Reading a thioesterase edge-strand binder, one mutation at a time

The problem at this site is that it asks for several kinds of chemistry at once. The target offers a strand whose backbone can pair with a binder strand, with acidic side chains close by, basic ones not far off, and small greasy patches in between. A binder has to satisfy the backbone, match the charges and still bury enough nonpolar surface.

The target is a thioesterase from Chloroflexota, and the sequence here may be only one domain of it. No binding has been measured: the structures and the effects described below are all computed.

Target sequence: MASAIPTGLTHEMMATVTEDMSPPHLKGAAVLSTPAMISLMEQCALQAMLPYLDPGETTVGTEVCVTHDAALRVGQQVTIRARFQGVEGRRYVWEVEALGPDGRRIGGGTHKRAVVSLARLGGQGG

The starting binder is a 73-residue minibinder: DDDDEEDFFNYMWFVFRLFDEDTGEWETVMFKVPKSKIKTEEEAEKARKELRDLLESGKREEAEKKYSEYYSF

The predicted pose of the binder on its target:
Amino acid sequence: MASAIPTGLTHEMMATVTEDMSPPHLKGAAVLSTPAMISLMEQCALQAMLPYLDPGETTVGTEVCVTHDAALRVGQQVTIRARFQGVEGRRYVWEVEALGPDGRRIGGGTHKRAVVSLARLGGQGG
Amino acid sequence: DDDDEEDFFNYMWFVFRLFDEDTGEWETVMFKVPKSKIKTEEEAEKARKELRDLLESGKREEAEKKYSEYYSF
């Protein structure tokens, strides 16, 4: 880590729900899937961490604990919010939320990330 | 308009990534736990810690037995 992440640091990411973010078996009922929502949450926390990493570092999501509380359809906008809670051992703890266009909670909970060297990661993202 | 698949709203979702030192690869393990079994944040935190401890100690079958649904890759 090049510098410490300020506790309470908040980052937001916006996306439009696309068909590839919906369960493939639900033809015509295209809604944001739980795995896609989690992936967006992980991306948001990664983006928040990037300015604080040393060159040649990235992060790996080690845990997610969330609820998925409401439907969001293809074409609707989702706002992902990540707020830094602190460090637990080697894990950076984030509170994560997904919000609909009206500010309604779509899902949320806790997400933890570990800092890793890119050289040792084997090309995985995430 | 088509119906949503609403059963995913009835669950709390847990994802863990575990490093396998024998293969040098990361494994992703996912559980879904009915909200009827986890009603408070304290209960959710207890379940999370228990799942993590079981997985890290190699007791994956015990974790799966105690929490009856999961996804694998």

In the starting model, the binder's first strand runs along the target's V60–T67 strand. Binder W13, V15 and R17 make backbone H-bonds to target V66, V64 and T62. Binder R17 also reaches E42, K35 pairs with D69, and R48 and E56 pair with E63 and R91. Binder F9 covers H68, D69, A70 and A71. I call the best design so far "the reference", and each mutant is compared with it. Try to guess each result before reading on.

The first mutant combines R17A, K35P and R48E. In the reference, R17 forms a salt bridge with target E42 and its side chain H-bonds to the G61 backbone, K35 forms a salt bridge with D69 and packs against T67, and R48 forms a salt bridge with E63. The combination is predicted to be severely damaging, and the reference stays. The model no longer settles on a trustworthy placement, so there are no new contacts to read. All three mutations remove a positive charge that faces an acid, which probably explains much of the loss, though not which one matters most.

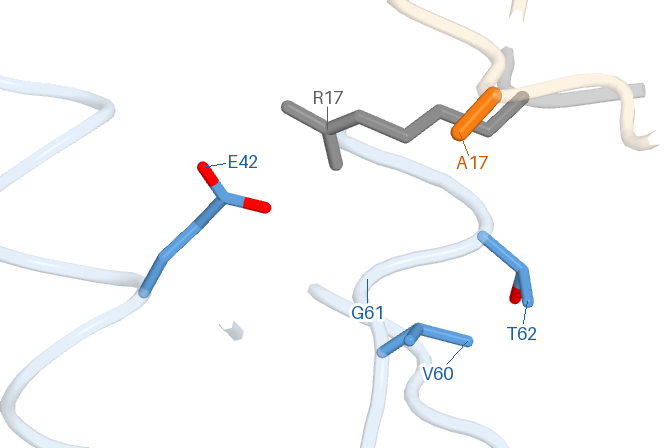
Close-up of R17A near target E42, V60, G61 and T62, with the old side chain in gray, the new one in orange and the target's residues in blue. Throughout, dashed lines are the polar contacts of just the one model drawn; the description keeps to bonds found in a majority of the models.

Next comes D2→E, in the binder's first helix, where D2 has no steady contact with the target. The mutation is predicted to be tolerated, with binding about the same, and the reference is unchanged. E2 touches nothing either. The model does lose the H-bond from binder R52 to the T62 backbone, but the ranking hardly registers it.

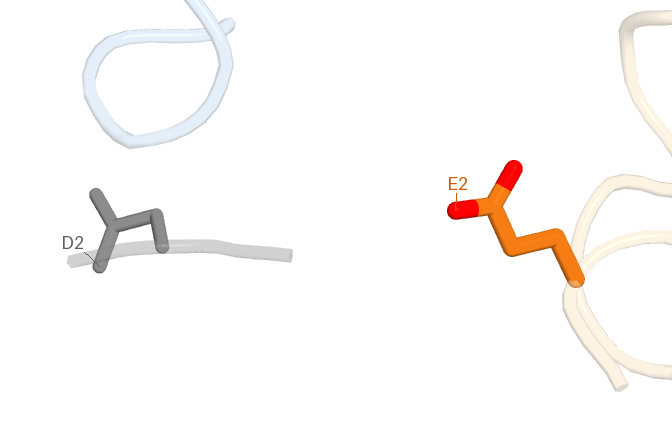
Close-up of D2E, with no target residue close enough to be drawn.

F8→P changes a loop residue just before the binder's first strand. F8 only grazes target T34 and H68. This mutant is predicted to be advantageous, and P8 joins the reference. The new contacts are as slight as the old ones, so they don't explain the gain. One possibility is that proline's rigidity suits this loop.

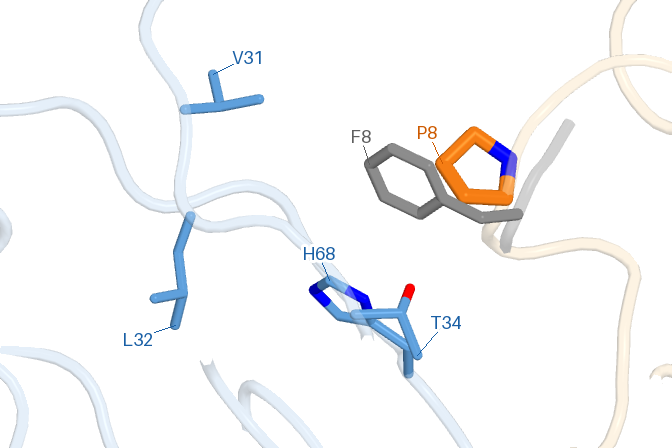
Close-up of F8P near target V31, L32, T34 and H68.

The next mutant carries V15L, D20N and K32R. V15 sits mid-strand, packing on target I38 and V64 and H-bonding to V64 through its backbone; D20 and K32 touch nothing steadily. Predicted binding is stronger, and all three mutations are carried forward. L15 keeps the backbone H-bond and the V64 packing but no longer clearly packs on I38, while N20 and R32 remain without contacts. The interface therefore doesn't show where the gain comes from, and the three can't be separated.

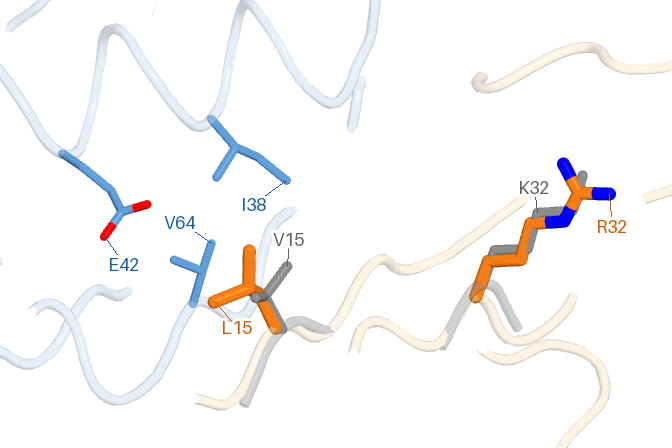
Close-up of V15L and K32R near target I38, E42 and V64.

F9M, L15A and F19Y are tried together. F9 packs on target H68, D69, A70 and A71, L15 packs on V64, and F19 has no steady contact. The mutant ranks far worse and is dropped. M9 still covers the same four residues, whereas A15 keeps only its backbone H-bond. The lost packing on V64 is a reasonable suspect, but the trial doesn't isolate it.

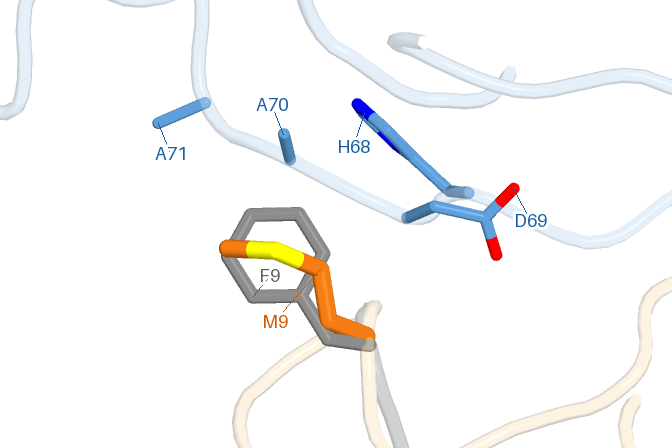
Close-up of F9M near target H68, D69, A70 and A71.

D2 is tested again, this time as D2→G, with the old side chain still free of the target. Predicted binding is essentially level, so the reference stands. G2 makes no contact either, which fits a position that lies away from the interface.

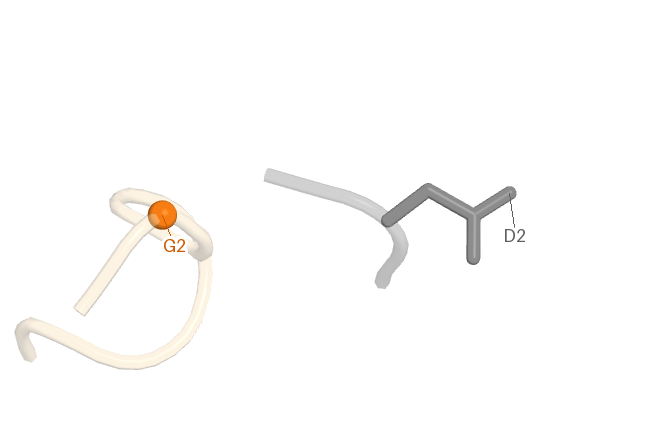
Close-up of D2G, with no target residue close enough to be drawn.

Another triple mutant brings F16M, R17A and R48Y. F16 packs on target E63, R17 holds E42 and the G61 backbone, and R48 forms a salt bridge with E63. The mutant is predicted to be heavily damaging, and the reference stays. Again the model finds no placement it trusts. Two arginines that face acids are gone, so lost charge pairing is the likeliest common thread, with F16M an unresolved contributor.

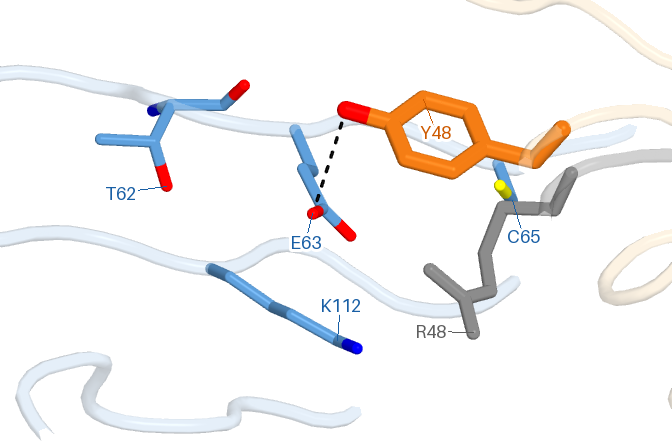
Close-up of R48Y near target T62, E63, C65 and K112.

T23→K sits in the loop between the binder's first two strands, where T23 has no steady contact. The mutation is predicted to be tolerated, with no real change, and it isn't adopted. K23 finds no partner on the target, so its added charge has no visible work to do.

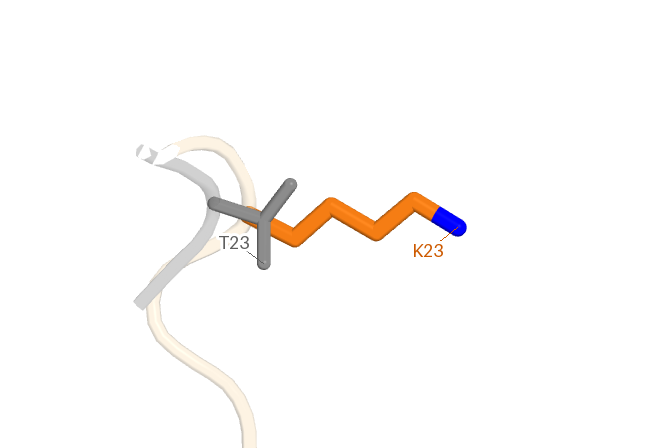
Close-up of T23K, with no target residue close enough to be drawn.

F19L, K35G and R52Y come next. F19 touches nothing steadily, K35 pairs with target D69 and packs on T67, and R52, on the binder's second helix, forms a salt bridge with E63. Together they are predicted to diminish binding, and the reference is kept. G35 has no steady contact and Y52 only brushes E63. Two charge pairs disappear at once, which probably accounts for the drop, though their shares are unknown.

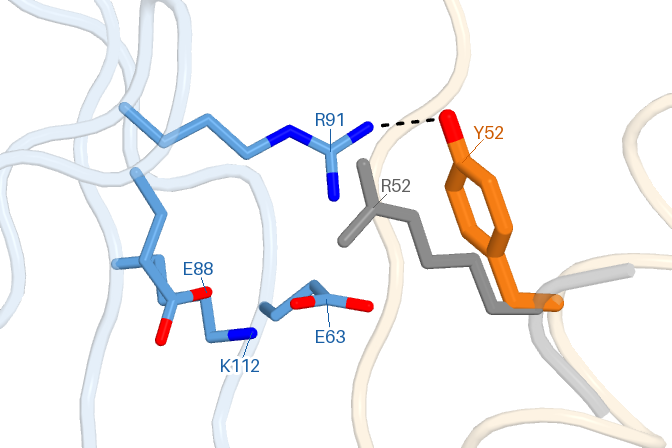
Close-up of R52Y near target E63, E88, R91 and K112.

The next mutant holds L15Y, R17Y and W26D. L15 packs on target V64, R17 bridges to E42, and W26, on the binder's second strand, packs on V60. Predicted binding is much weaker, so none of the three is kept. Y15 packs on I38 and V64, and Y17 touches more residues than R17 did, with an H-bond to E42. D26, however, has no steady contact. More contact at position 17 evidently doesn't rescue the design; the lost positive charge and the lost greasy packing on V60 are both plausible causes.

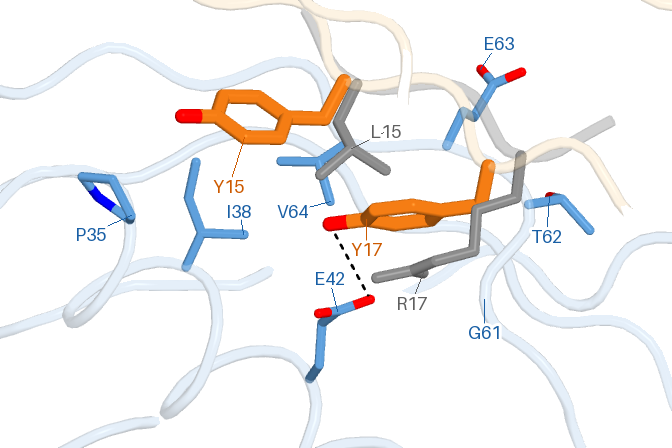
Close-up of R17Y and L15Y near target P35, I38, E42, G61, T62, E63 and V64.

F9E, L15V and E50D are combined next. F9 covers target H68 through A71, L15 packs on V64, and E50 has no steady contact. The mutant ranks far worse, and the reference holds. V15 packs on both I38 and V64, but E9 is left with only D69. Putting one acid against another, in place of a broad nonpolar side chain, is the likely problem.

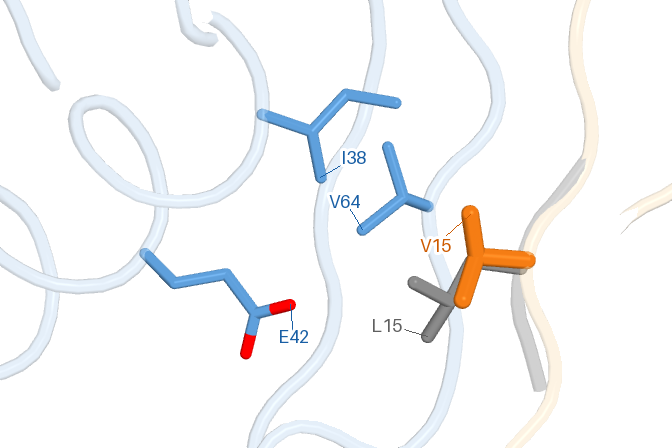
Close-up of L15V near target I38, E42 and V64.

L15V returns, now with D2E and V29F. L15 packs on target V64, while D2 and V29 have no steady contact. This mutant is predicted to boost binding, and all three mutations enter the reference. V15 again packs on I38 as well as V64; E2 and F29 touch nothing. V15 made those same contacts in the previous, much weaker mutant, so they can't settle a ranking alone, and the credit stays shared.

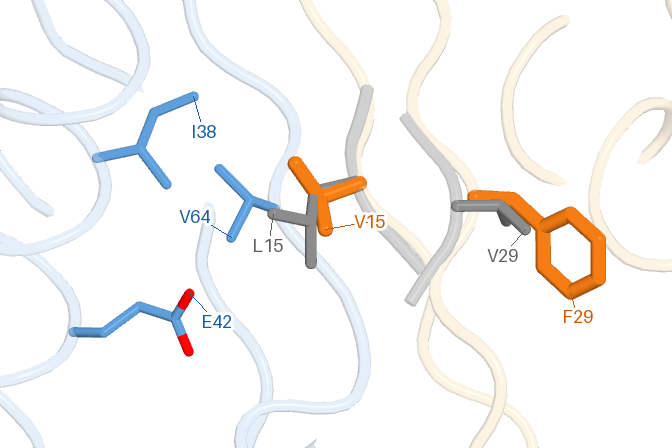
Close-up of L15V and V29F near target I38, E42 and V64.

F9→L is a clean single test of the loop residue that packs on target H68, D69, A70 and A71. It ranks worse, and F9 remains. L9 still packs on H68, D69 and A70 but loses A71. The likely reason is that leucine lacks the broad, flat aromatic ring that covers this patch.

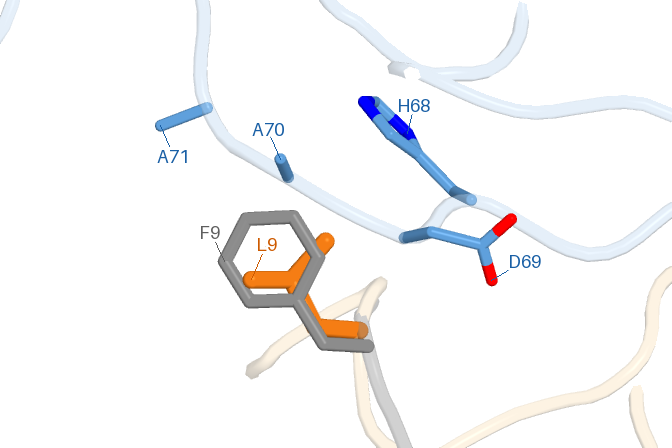
Close-up of F9L near target H68, D69, A70 and A71.

E5D, P8E and M12D go in together. E5 just grazes target P23, P8 packs on H68, and M12 packs on C65. The mutant is predicted to be strongly damaging and is set aside. The model loses its confident placement. M12D puts a charge where a nonpolar side chain was packed, a probable cost, but P8E may contribute too.

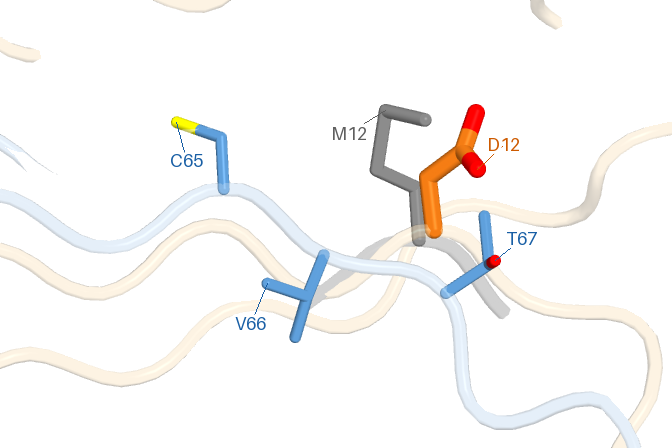
Close-up of M12D near target C65, V66 and T67.

D1→G alters the binder's first residue, which has no steady contact. Predicted binding barely moves, and the reference stays as it is. G1 makes no contact. Binder W26 picks up packing on target V116 in this model, without a visible benefit.

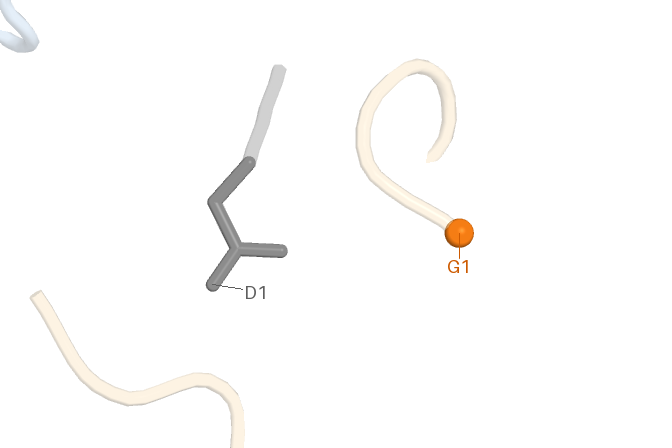
Close-up of D1G, with no target residue close enough to be drawn.

K35→D tests the loop lysine alone, the one that forms a salt bridge with target D69 and packs on T67. The mutation is predicted to be very damaging, and K35 is kept. D35 only skims T67. An acid facing D69 should repel where lysine attracted, which is the simplest explanation.

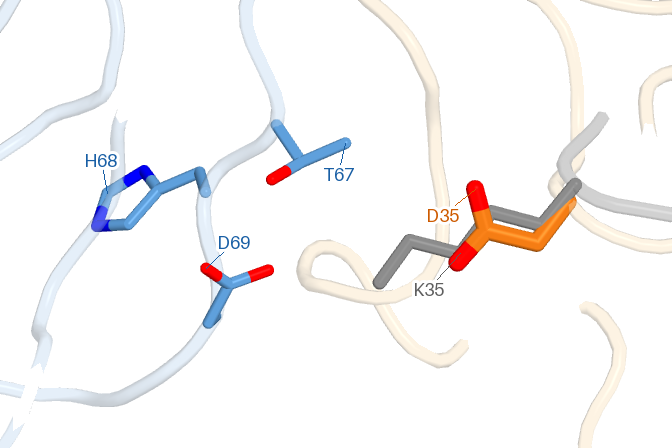
Close-up of K35D near target T67, H68 and D69.

The last mutant joins E2D, V15A and W26Y. E2 has no steady contact, V15 packs on target I38 and V64, and W26 packs on V60. It is predicted to bind more weakly, so the reference survives. A15 keeps V64 but loses I38, and Y26 still packs on V60. The smaller side chain at 15 probably costs nonpolar contact, though W26Y may also matter.

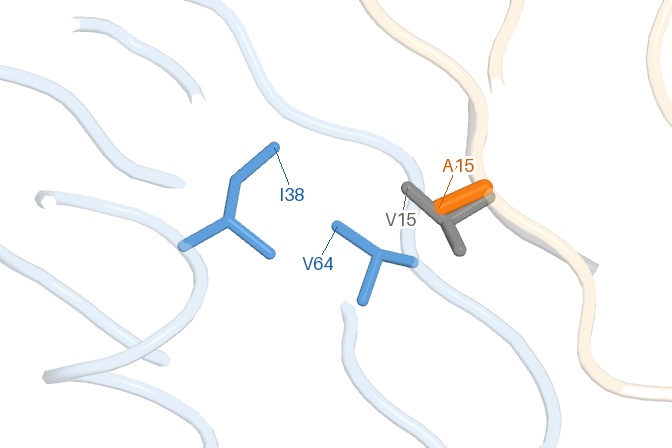
Close-up of V15A near target I38 and V64.

The overall best is therefore the mutant that brought in D2E, L15V and V29F on top of F8P, D20N and K32R. It is predicted to bind far better than the starting design, and position 15 is back to its original valine. Final sequence: DEDDEEDPFNYMWFVFRLFNEDTGEWETFMFRVPKSKIKTEEEAEKARKELRDLLESGKREEAEKKYSEYYSF

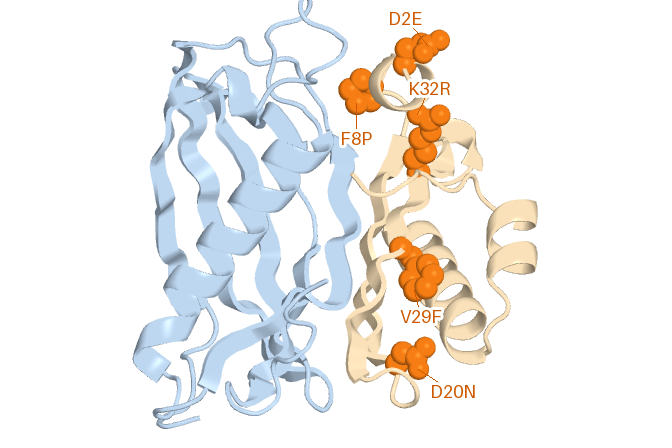
The whole final complex, with the target in pale blue, the binder in pale orange and the side chains that differ from the start as orange spheres.

What do the predictions favor against this target? Start with positive charge facing its acids. K35 opposite D69 has the clearest support, since K35D alone is very damaging. R17 near E42, and R48 and R52 near E63, look important too, but their replacements were only tested in combinations. R48 and R52 also sit near the target's basic R91 and K112, so positive charge isn't free everywhere.

Next, keep an aromatic at position 9, over H68 to A71: leucine alone is worse there, and the mutants with methionine or glutamate did much worse. At position 15, valine and leucine both appear in improved designs, while every mutant with alanine or tyrosine lost ground. Nonpolar side chains at 12, against C65, and at 26, against V60, look sensible, and an acid at either came with a large loss. Proline at position 8 is favored on its own.

Positions 1, 2 and 23 tolerate the single changes tried, so they offer little leverage on binding. Above all, avoid placing acids against D69 or E63, and don't judge a mutation by its number of contacts: Y17 gained several in a mutant that still ranked far worse.